Side-chain replacements in a minibinder against a putative pre-16S rRNA nuclease

The starting design is a 94-residue, three-helix minibinder that lays its second helix across the target, a putative pre-16S rRNA nuclease from the Terrabacteria group.

Target: MNRVLGVDFGGKRIGLAVGEAEFGIFSPRPALAASGTLRVDAAAILAKAKEEEASMIVVGIPEFEADSRMSRVVGKLVDELRGLGASVETVDEAFTSVTAHQTMLEAGLKGSARRKAVDGNAACLILERWVAARG

Starting design: SNAFDEIDEKLDSLIEQVEDLLEEKGRDNEKLRDLFLSIAVQQDKFDNFVMAKAYLLEDAGEGDLEEIEKEDKEMEKYFEEKIKEFEEAVKAQQ

The predicted pose of the binder on its target:
Amino acid sequence: MNRVLGVDFGGKRIGLAVGEAEFGIFSPRPALAASGTLRVDAAAILAKAKEEEASMIVVGIPEFEADSRMSRVVGKLVDELRGLGASVETVDEAFTSVTAHQTMLEAGLKGSARRKAVDGNAACLILERWVAARG
Amino acid sequence: SNAFDEIDEKLDSLIEQVEDLLEEKGRDNEKLRDLFLSIAVQQDKFDNFVMAKAYLLEDAGEGDLEEIEKEDKEMEKYFEEKIKEFEEAVKAQQ
């Protein structure tokens, strides 16, 4: 059984989720505050992966802009994580943000509670897309 | 920049106003839910843009700084126009 850590990278908060790829069941985790320094954020993400005993990190690539500013940043984050010895894959996160906000709004969450839940829910959607892409 | 701080504050205020309207008029109000999601998407896009700037500045060369400044000007205009659209839409829902 392979535990994986899903990462929604790009906002003020780094969304996290964990689960087992074989069963397709993913659970949100509390977000990390984004530092704006890739080396710091990569180390924090790897620390969470180790804490969760995840053997793989899956990072979402921002929506629809192959040469966007954040897509380049995610590439550098992946390089940092791999340089630290992590196994890292990426997945296109088209529409995960909208879906996460809609889901939390339907659940009756608002304000900071909704924003926190959105981060983890978006990371779960990233992992769901990753599993689907595998096949 | 001060413009990005103002954009951040205005987007936060708008989404909170829509959340309040949803609570007042009903969370299944279709126009308010659509407006909420539109603002939330733009807020995420703005956050992505601002955070990416921070990461890129750590590694910026001279040519990178000029390109970053050009992109900043374009996105300031874009978000200011979006905020005007949202302000009108929120007012119409009062």
């Amino acid at each position: 059984m392979n535990r994986v850590l899903g990462v929604d990278f790009g906002g003020k908060r780094i969304g996290l989720a964990v689960g087992e790829a074989e069963f397709g069941i993913f659970s949100p985790r509390p977000a990390l505050a984004a530092s704006g320094t890739l080396r710091v954020d990569a180390a924090a993400i790897l620390a969470k992966a180790k804490e969760e005993e995840a053997s793989m990190i899956v990072v979402g690539i921002p929506e629809f802009e192959a040469d966007s500013r954040m897509s380049r940043v995610v590439g550098k984050l992946v390089d940092e994580l791999r340089g630290l010895g992590a196994s890292v894959e990426t997945v296109d996160e088209a529409f995960t943000s909208v879906t996460a906000h809609q889901t939390m709004l339907e659940a009756g969450l608002k304000g900071s509670a909704r924003r926190k839940a959105v981060d983890g829910n978006a990371a779960c959607l990233i992992l769901e897309r990753w599993v689907a892409a595998r096949g | 920049s001060n413009a990005f701080d103002e954009i951040d504050e205005k987007l936060d205020s708008l989404i909170e106003q829509v959340e309040d309207l949803l609570e007042e008029k009903g969370r299944d109000n279709e126009k308010l839910r659509d407006l909420f999601l539109s603002i939330a998407v733009q807020q995420d896009k703005f956050d992505n843009f601002v955070m990416a700037k921070a990461y890129l500045l750590e590694d910026a060369g001279e040519g990178d700084l000029e390109e970053i400044e050009k992109e900043d000007k374009e996105m300031e205009k874009y978000f200011e126009e979006k905020i005007k659209e949202f302000e009108e839409a929120v007012k119409a829902q009062q």

At one end of that helix, Phe36, Leu37, Ala40 and Asp44 meet the target helix bearing His101 and Leu105. Further along, Met51 covers the target's Gly10–Lys12 loop, and Tyr55 settles among target Phe9, Leu38 and Val73. Helices 1 and 3 add salt bridges to target lysines and arginines. All structures and binding effects here are computed, not measured. Each round modifies the template, meaning the best design so far.

1. Asp8→Asn/Glu19→Ile/Asp44→Asn/Ala52→Gly alters acids that engage target Lys12, Arg114 and Ser97/His101, respectively, and an alanine against target Arg69 and Met70. The set is predicted to weaken binding. The acids' salt bridges and hydrogen bonds vanish and glycine scarcely reaches the target, so several losses probably add up.

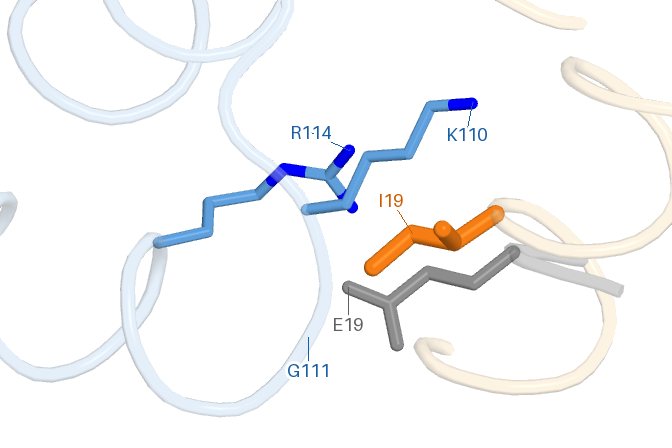
Glu19→Ile near target Lys110, Gly111 and Arg114, with the old side chain gray, the new one orange and target residues blue. In every panel, a dashed line is a polar contact in that particular model; the text counts only contacts that most of the models share.

2. In Ile15→Glu/Glu19→Asp/Ala52→Phe/Leu56→Tyr, the first two positions face target Arg114, while the others rest on target Arg69. Binding is predicted to weaken greatly. No reliable complex emerges to inspect, but two aromatic rings may crowd the closely seated second helix.

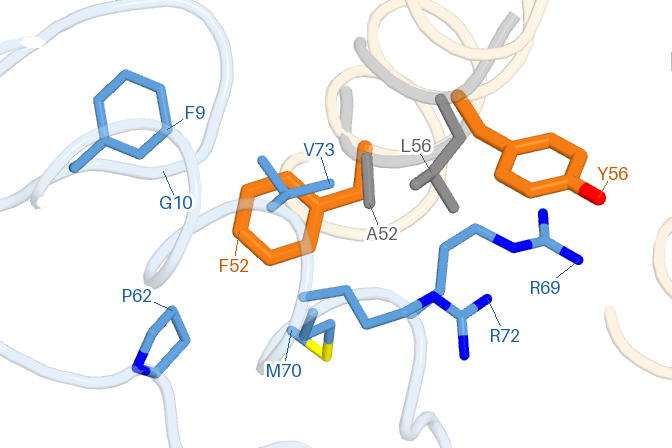
Ala52→Phe/Leu56→Tyr beside target Arg69, Met70 and Val73.

3. Asp8→Glu/Leu56→Glu lengthens the partner of target Lys12 and replaces a leucine lying on target Arg69 and Val73. Predicted binding is essentially unchanged, and the template stays. Glu56 pairs with target Arg69, perhaps offsetting the salt bridges lost at binder positions 8 and 19.

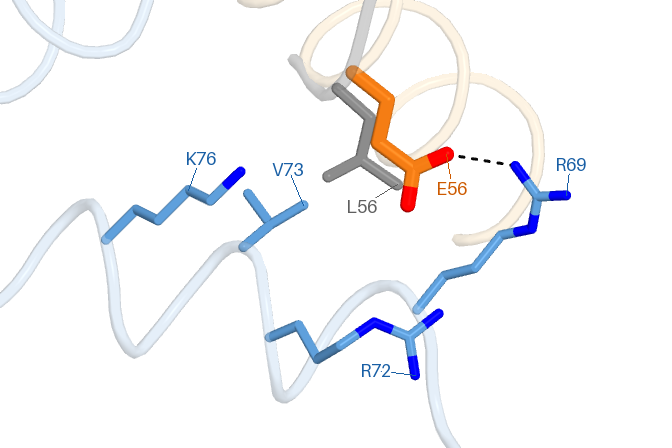
Leu56→Glu among target Arg69, Arg72, Val73 and Lys76.

4. Glu23→Asp/Phe36→Leu/Asp47→Glu/Asn48→Asp changes residues lying by target Lys110, Leu105, Lys12 and Gly10, respectively. Binding is predicted to hold steady, and nothing is retained. Asp23 pairs with target Lys110, Glu47 switches to target Arg13 and Arg115, and Asp48 hydrogen-bonds to the target's Gly11 backbone. Losses elsewhere, including binder Arg33's bridge to target Glu106, may cancel these gains.

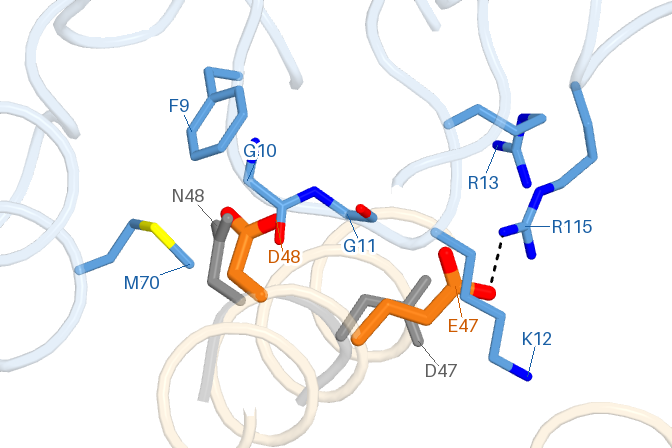
Asp47→Glu/Asn48→Asp near target Gly10, Gly11, Lys12, Arg13 and Arg115.

5. Asp8→Ser/Phe36→Tyr/Lys45→Tyr/Met51→Asp involves the bridge to target Lys12, the ring on target Leu105 and Arg114, a lysine without a stable partner, and the methionine covering the target's glycine loop. This is predicted to weaken binding severely. The binder finds no dependable placement, possibly in part because a charge replaces methionine's nonpolar packing.

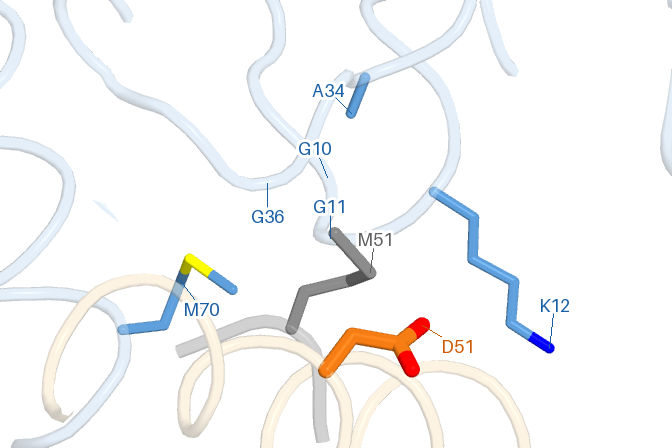
Met51→Asp beside target Gly10, Gly11, Lys12 and Ala34.

6. Asn48→Asp/Ala54→Ile replaces an amide against target Gly10 and an alanine grazing target Gly36. The pair is predicted to strengthen binding, and both enter the template. Asp48 again hydrogen-bonds to the target's Gly11 backbone, while Ile54 remains peripheral. A carboxylate suits an exposed loop NH, making Asp48 a plausible contributor, although it is not tested alone and brings no net gain in round 4.

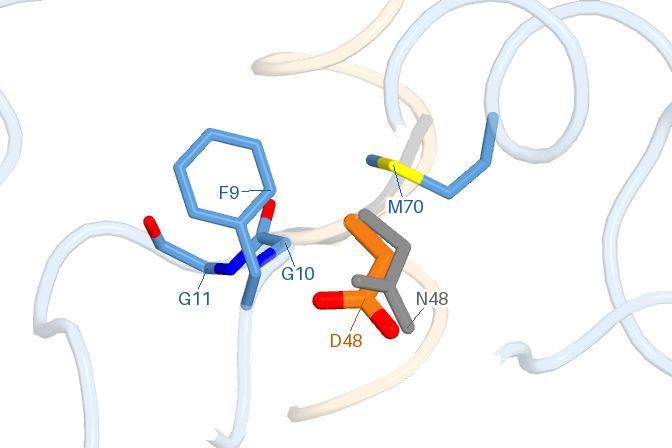
Asn48→Asp with target Phe9, Gly10, Gly11 and Met70.

7. Glu16→Thr/Asp48→Leu/Phe49→Lys/Met51→Asp changes an unengaged glutamate, a ring on target Asp67, and two residues on the target's glycine loop. Together they are predicted to weaken binding. Leu48 touches target Gly10 and Met70 but cannot make aspartate's hydrogen bond. New links from Lys49 to target Glu65 and from Asp51 to the target's Lys12 backbone apparently fail to compensate.

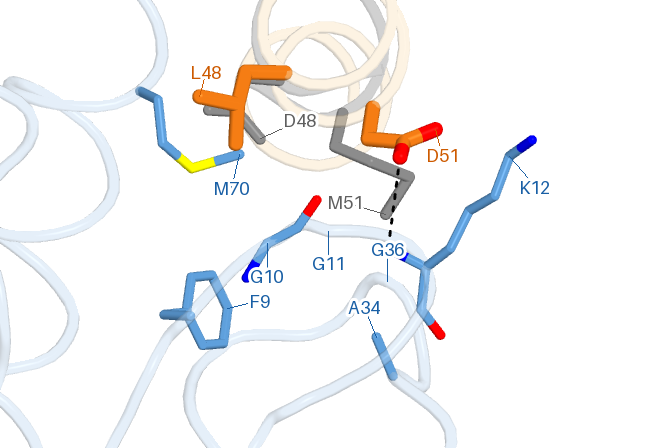
Asp48→Leu/Met51→Asp near target Gly10, Gly11, Lys12 and Met70.

8. Asp8→Glu/Phe36→Tyr/Asp48→Asn/Leu56→Ser alters partners of target Lys12, Leu105, Gly11 and Val73, respectively. The prediction is weaker binding. The Lys12 bridge and Gly11 hydrogen bond disappear, serine only brushes the surface leucine covered, and binder Glu19 releases target Arg114. Any of these could contribute.

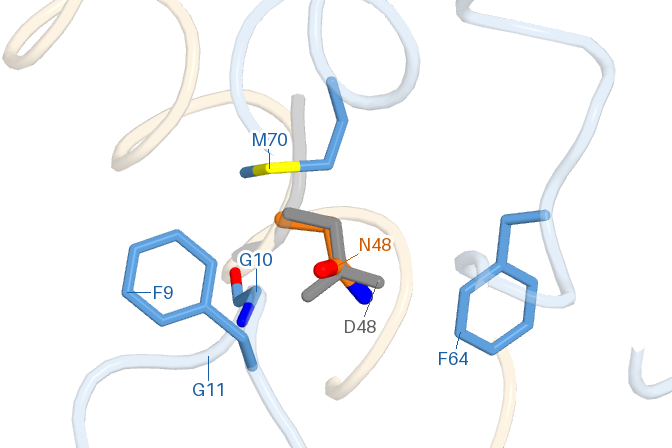
Asp48→Asn beside target Gly10, Gly11 and Phe64.

9. Phe36→Leu/Phe49→Val/Lys53→Arg/Met75→Gly replaces rings on target Leu105 and Asp67, a lysine close to target Arg69, and a methionine with no lasting target contact. Binding is predicted to strengthen, and all four join the template. Leu36 keeps target Leu105, Val49 reaches target Phe64 as well as Asp67, and Arg53 largely clears target Arg69. Better loop packing and less charge repulsion are reasonable explanations, though the replacements cannot be separated.

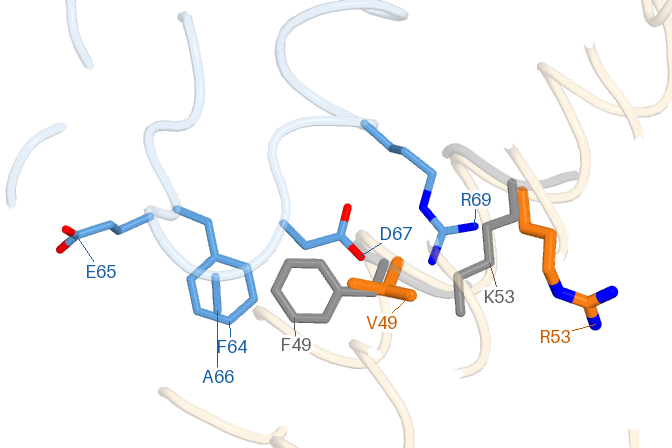
Phe49→Val/Lys53→Arg near target Phe64, Asp67 and Arg69.

10. Leu37→Ile/Asp47→Glu reshapes a leucine on target Val98, His101 and Gln102 and lengthens an acid now paired with target Arg115. Predicted binding stays level, so the template is kept. Ile37 trades target His101 for Leu105, while Glu47 retains its bridge and reaches target Gly11 and Lys12. The extra contacts yield no evident benefit.

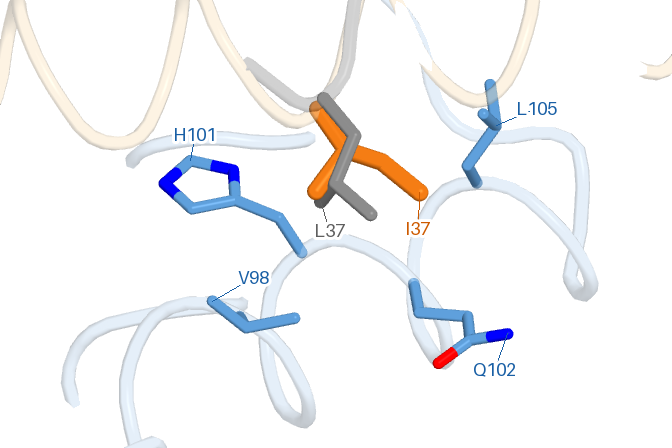
Leu37→Ile against target Val98, His101, Gln102 and Leu105.

11. Tyr55→Met/Glu71→Lys replaces the pocket tyrosine, which hydrogen-bonds to target Asp41, and an acid paired with target Arg69 and Arg72. A large weakening of binding is predicted. Met55 keeps much of the packing without the hydrogen bond, and Lys71 forfeits the salt bridges. Both sites probably need polar complementarity as well as shape.

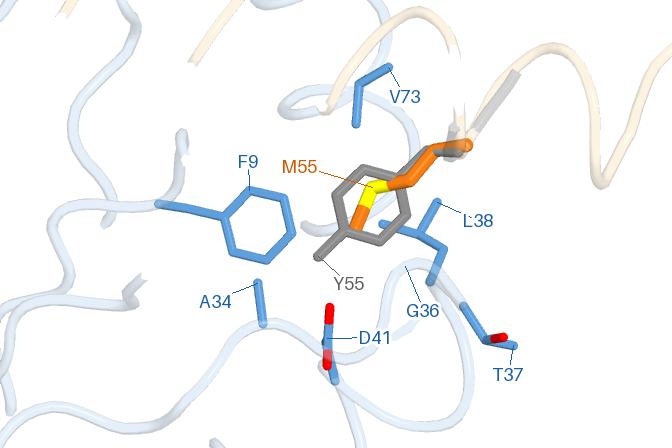
Tyr55→Met among target Phe9, Leu38, Asp41 and Val73.

12. Glu19→Asp/Gln42→Val/Asp48→Phe/Ala52→Glu changes the partner of target Arg114, a glutamine skimming target Phe64, the acid on target Gly11, and the alanine on target Arg69 and Met70. Binding is predicted to weaken sharply. Asp19 keeps its bridge and Glu52 gains one to target Arg69, but hydrogen bonds to target Gly111 and Gly11 go. Larger residues at binder positions 48 and 52 may also fit poorly, since both lose target Met70.

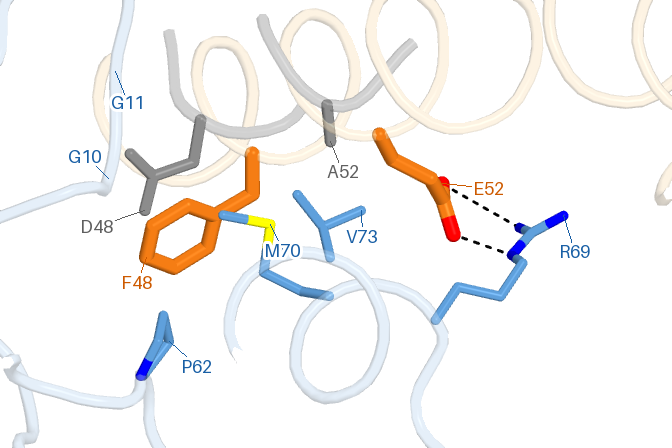
Asp48→Phe/Ala52→Glu near target Gly10, Pro62, Arg69 and Met70.

13. Ala40→Val/Tyr55→Phe/Glu58→Val/Tyr78→Phe involves the alanine on target His101, the pocket tyrosine, an acid bordering target Gly36, and a tyrosine on target Phe64 and Ala66. The combination is predicted to weaken binding greatly. No trustworthy arrangement results, so losing the hydroxyl that meets target Asp41 and crowding target His101 are only candidate causes.

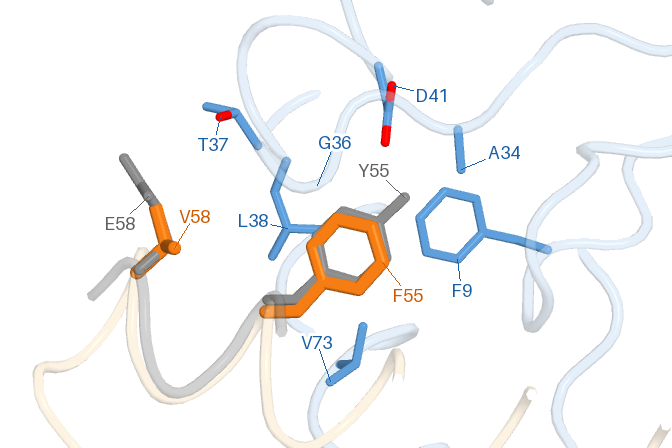
Tyr55→Phe/Glu58→Val beside target Gly36, Thr37, Leu38 and Asp41.

14. Glu19→Tyr/Asp48→Leu/Val49→Tyr/Glu71→Trp exchanges acids engaging target Arg114, Gly11 and Arg69/Arg72, plus the valine on target Phe64. Predicted binding weakens substantially. The binder shifts, and although Tyr19, Leu48 and Trp71 all find packing, Tyr49 has no stable partner. Added bulk seems a poor substitute for the acids' polar interactions.

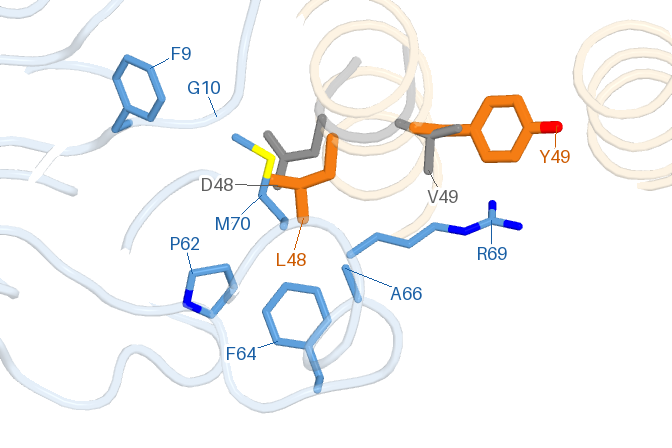
Asp48→Leu/Val49→Tyr near target Gly10, Pro62, Phe64 and Met70.

15. Leu37→Ile/Glu58→Gln changes the leucine on target Val98, His101 and Gln102 and an acid at the edge of target Gly36 and Thr37. These are predicted to weaken binding. Gln58 stays marginal, whereas Ile37 now rests only on target Leu105. Isoleucine's branching may fit less well, a cost Glu47 could have masked in round 10, though the lost charge might also matter.

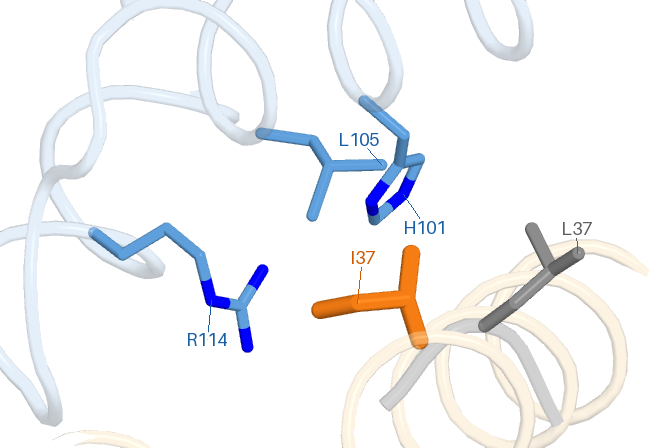
Leu37→Ile near target His101, Leu105 and Arg114, with the old binder superimposed on the new pose.

16. Gln43→Glu/Met51→Leu replaces a glutamine just reaching target Arg115 and the methionine across target Gly10–Lys12. Binding is predicted to weaken drastically. Without a credible complex the cause is uncertain, but branched leucine may not follow the loop as flexible methionine does.

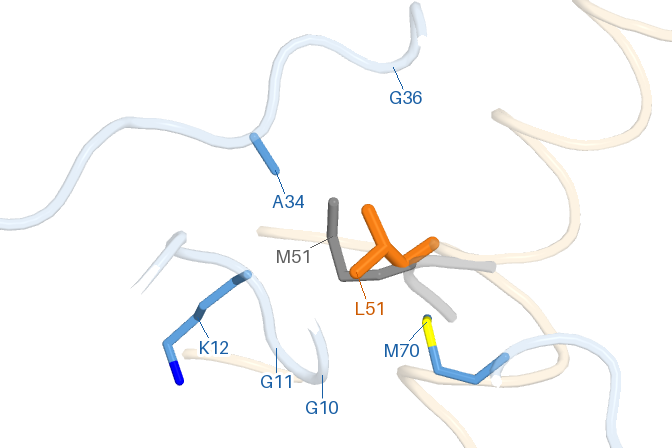
Met51→Leu against target Gly10, Gly11 and Lys12.

17. Asp47→Glu/Glu88→Lys alters the partner of target Arg115 and a helix 3 acid with no regular target contact. Binding is predicted to remain much the same, and the template stands. Glu47 keeps the bridge and touches target Gly11 and Lys12, while Lys88 stays unengaged, suggesting that either acid serves at position 47.

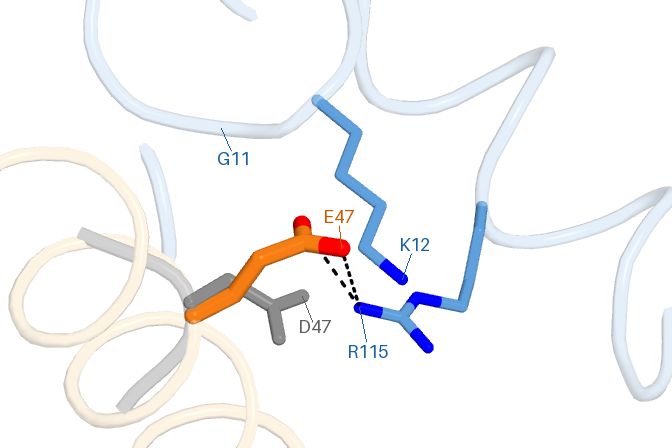
Asp47→Glu with target Gly11, Lys12 and Arg115.

18. Ala52→Phe/Tyr78→Leu changes the alanine against target Arg69 and Met70 and the tyrosine on target Phe64 and Ala66. The pair is predicted to weaken binding severely. As in round 2, a design carrying Phe52 has no convincing placement, which suggests crowding, although removing the tyrosine may contribute.

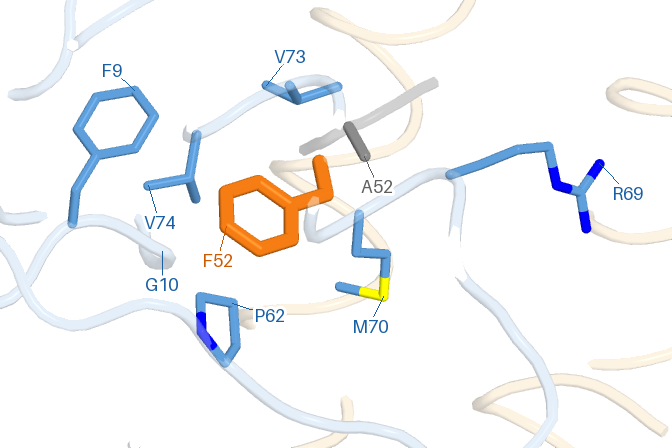
Ala52→Phe among target Phe9, Arg69, Met70 and Val73.

The best design is the round 9 template, carrying Phe36→Leu/Asn48→Asp/Phe49→Val/Lys53→Arg/Ala54→Ile/Met75→Gly. Its interface is confidently modelled, and it is predicted to bind far more strongly than the start.

Final design: SNAFDEIDEKLDSLIEQVEDLLEEKGRDNEKLRDLLLSIAVQQDKFDDVVMARIYLLEDAGEGDLEEIEKEDKEGEKYFEEKIKEFEEAVKAQQ

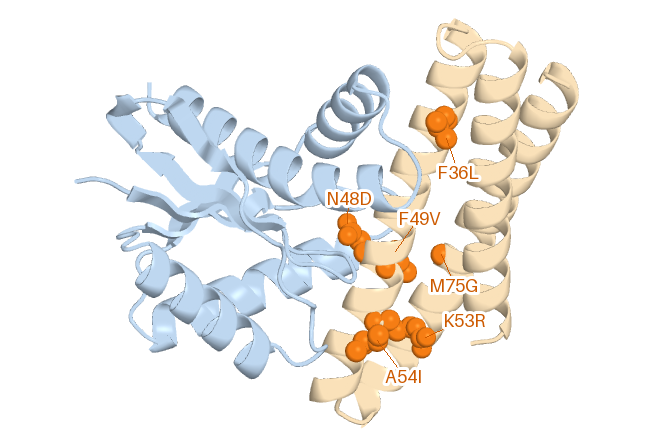
The final complex, with the target pale blue, the binder pale orange and side chains that differ from the start as orange spheres.

The predictions favor a closely seated second helix, with Asp48 and Met51 on the target's glycine loop, a small Ala52 against target Arg69 and Met70, and Tyr55 offering both a ring and a hydroxyl to the pocket at target Asp41. Moderate nonpolar side chains suit binder positions 36, 37 and 49, while Asp44 supplies hydrogen bonds to target Ser97 and His101. Around this core, the predictions favor acids facing target arginines: Glu19 for Arg114, Glu71 for Arg69 and Arg72, and either acid at position 47 for Arg115.

They disfavor bulk at binder position 52, hydrophobic residues at 48, substitutes for Met51 or Tyr55, and removing or reversing the charges at 19 and 71. Because every round combines replacements, these preferences remain inferences, firmest where the same pattern recurs.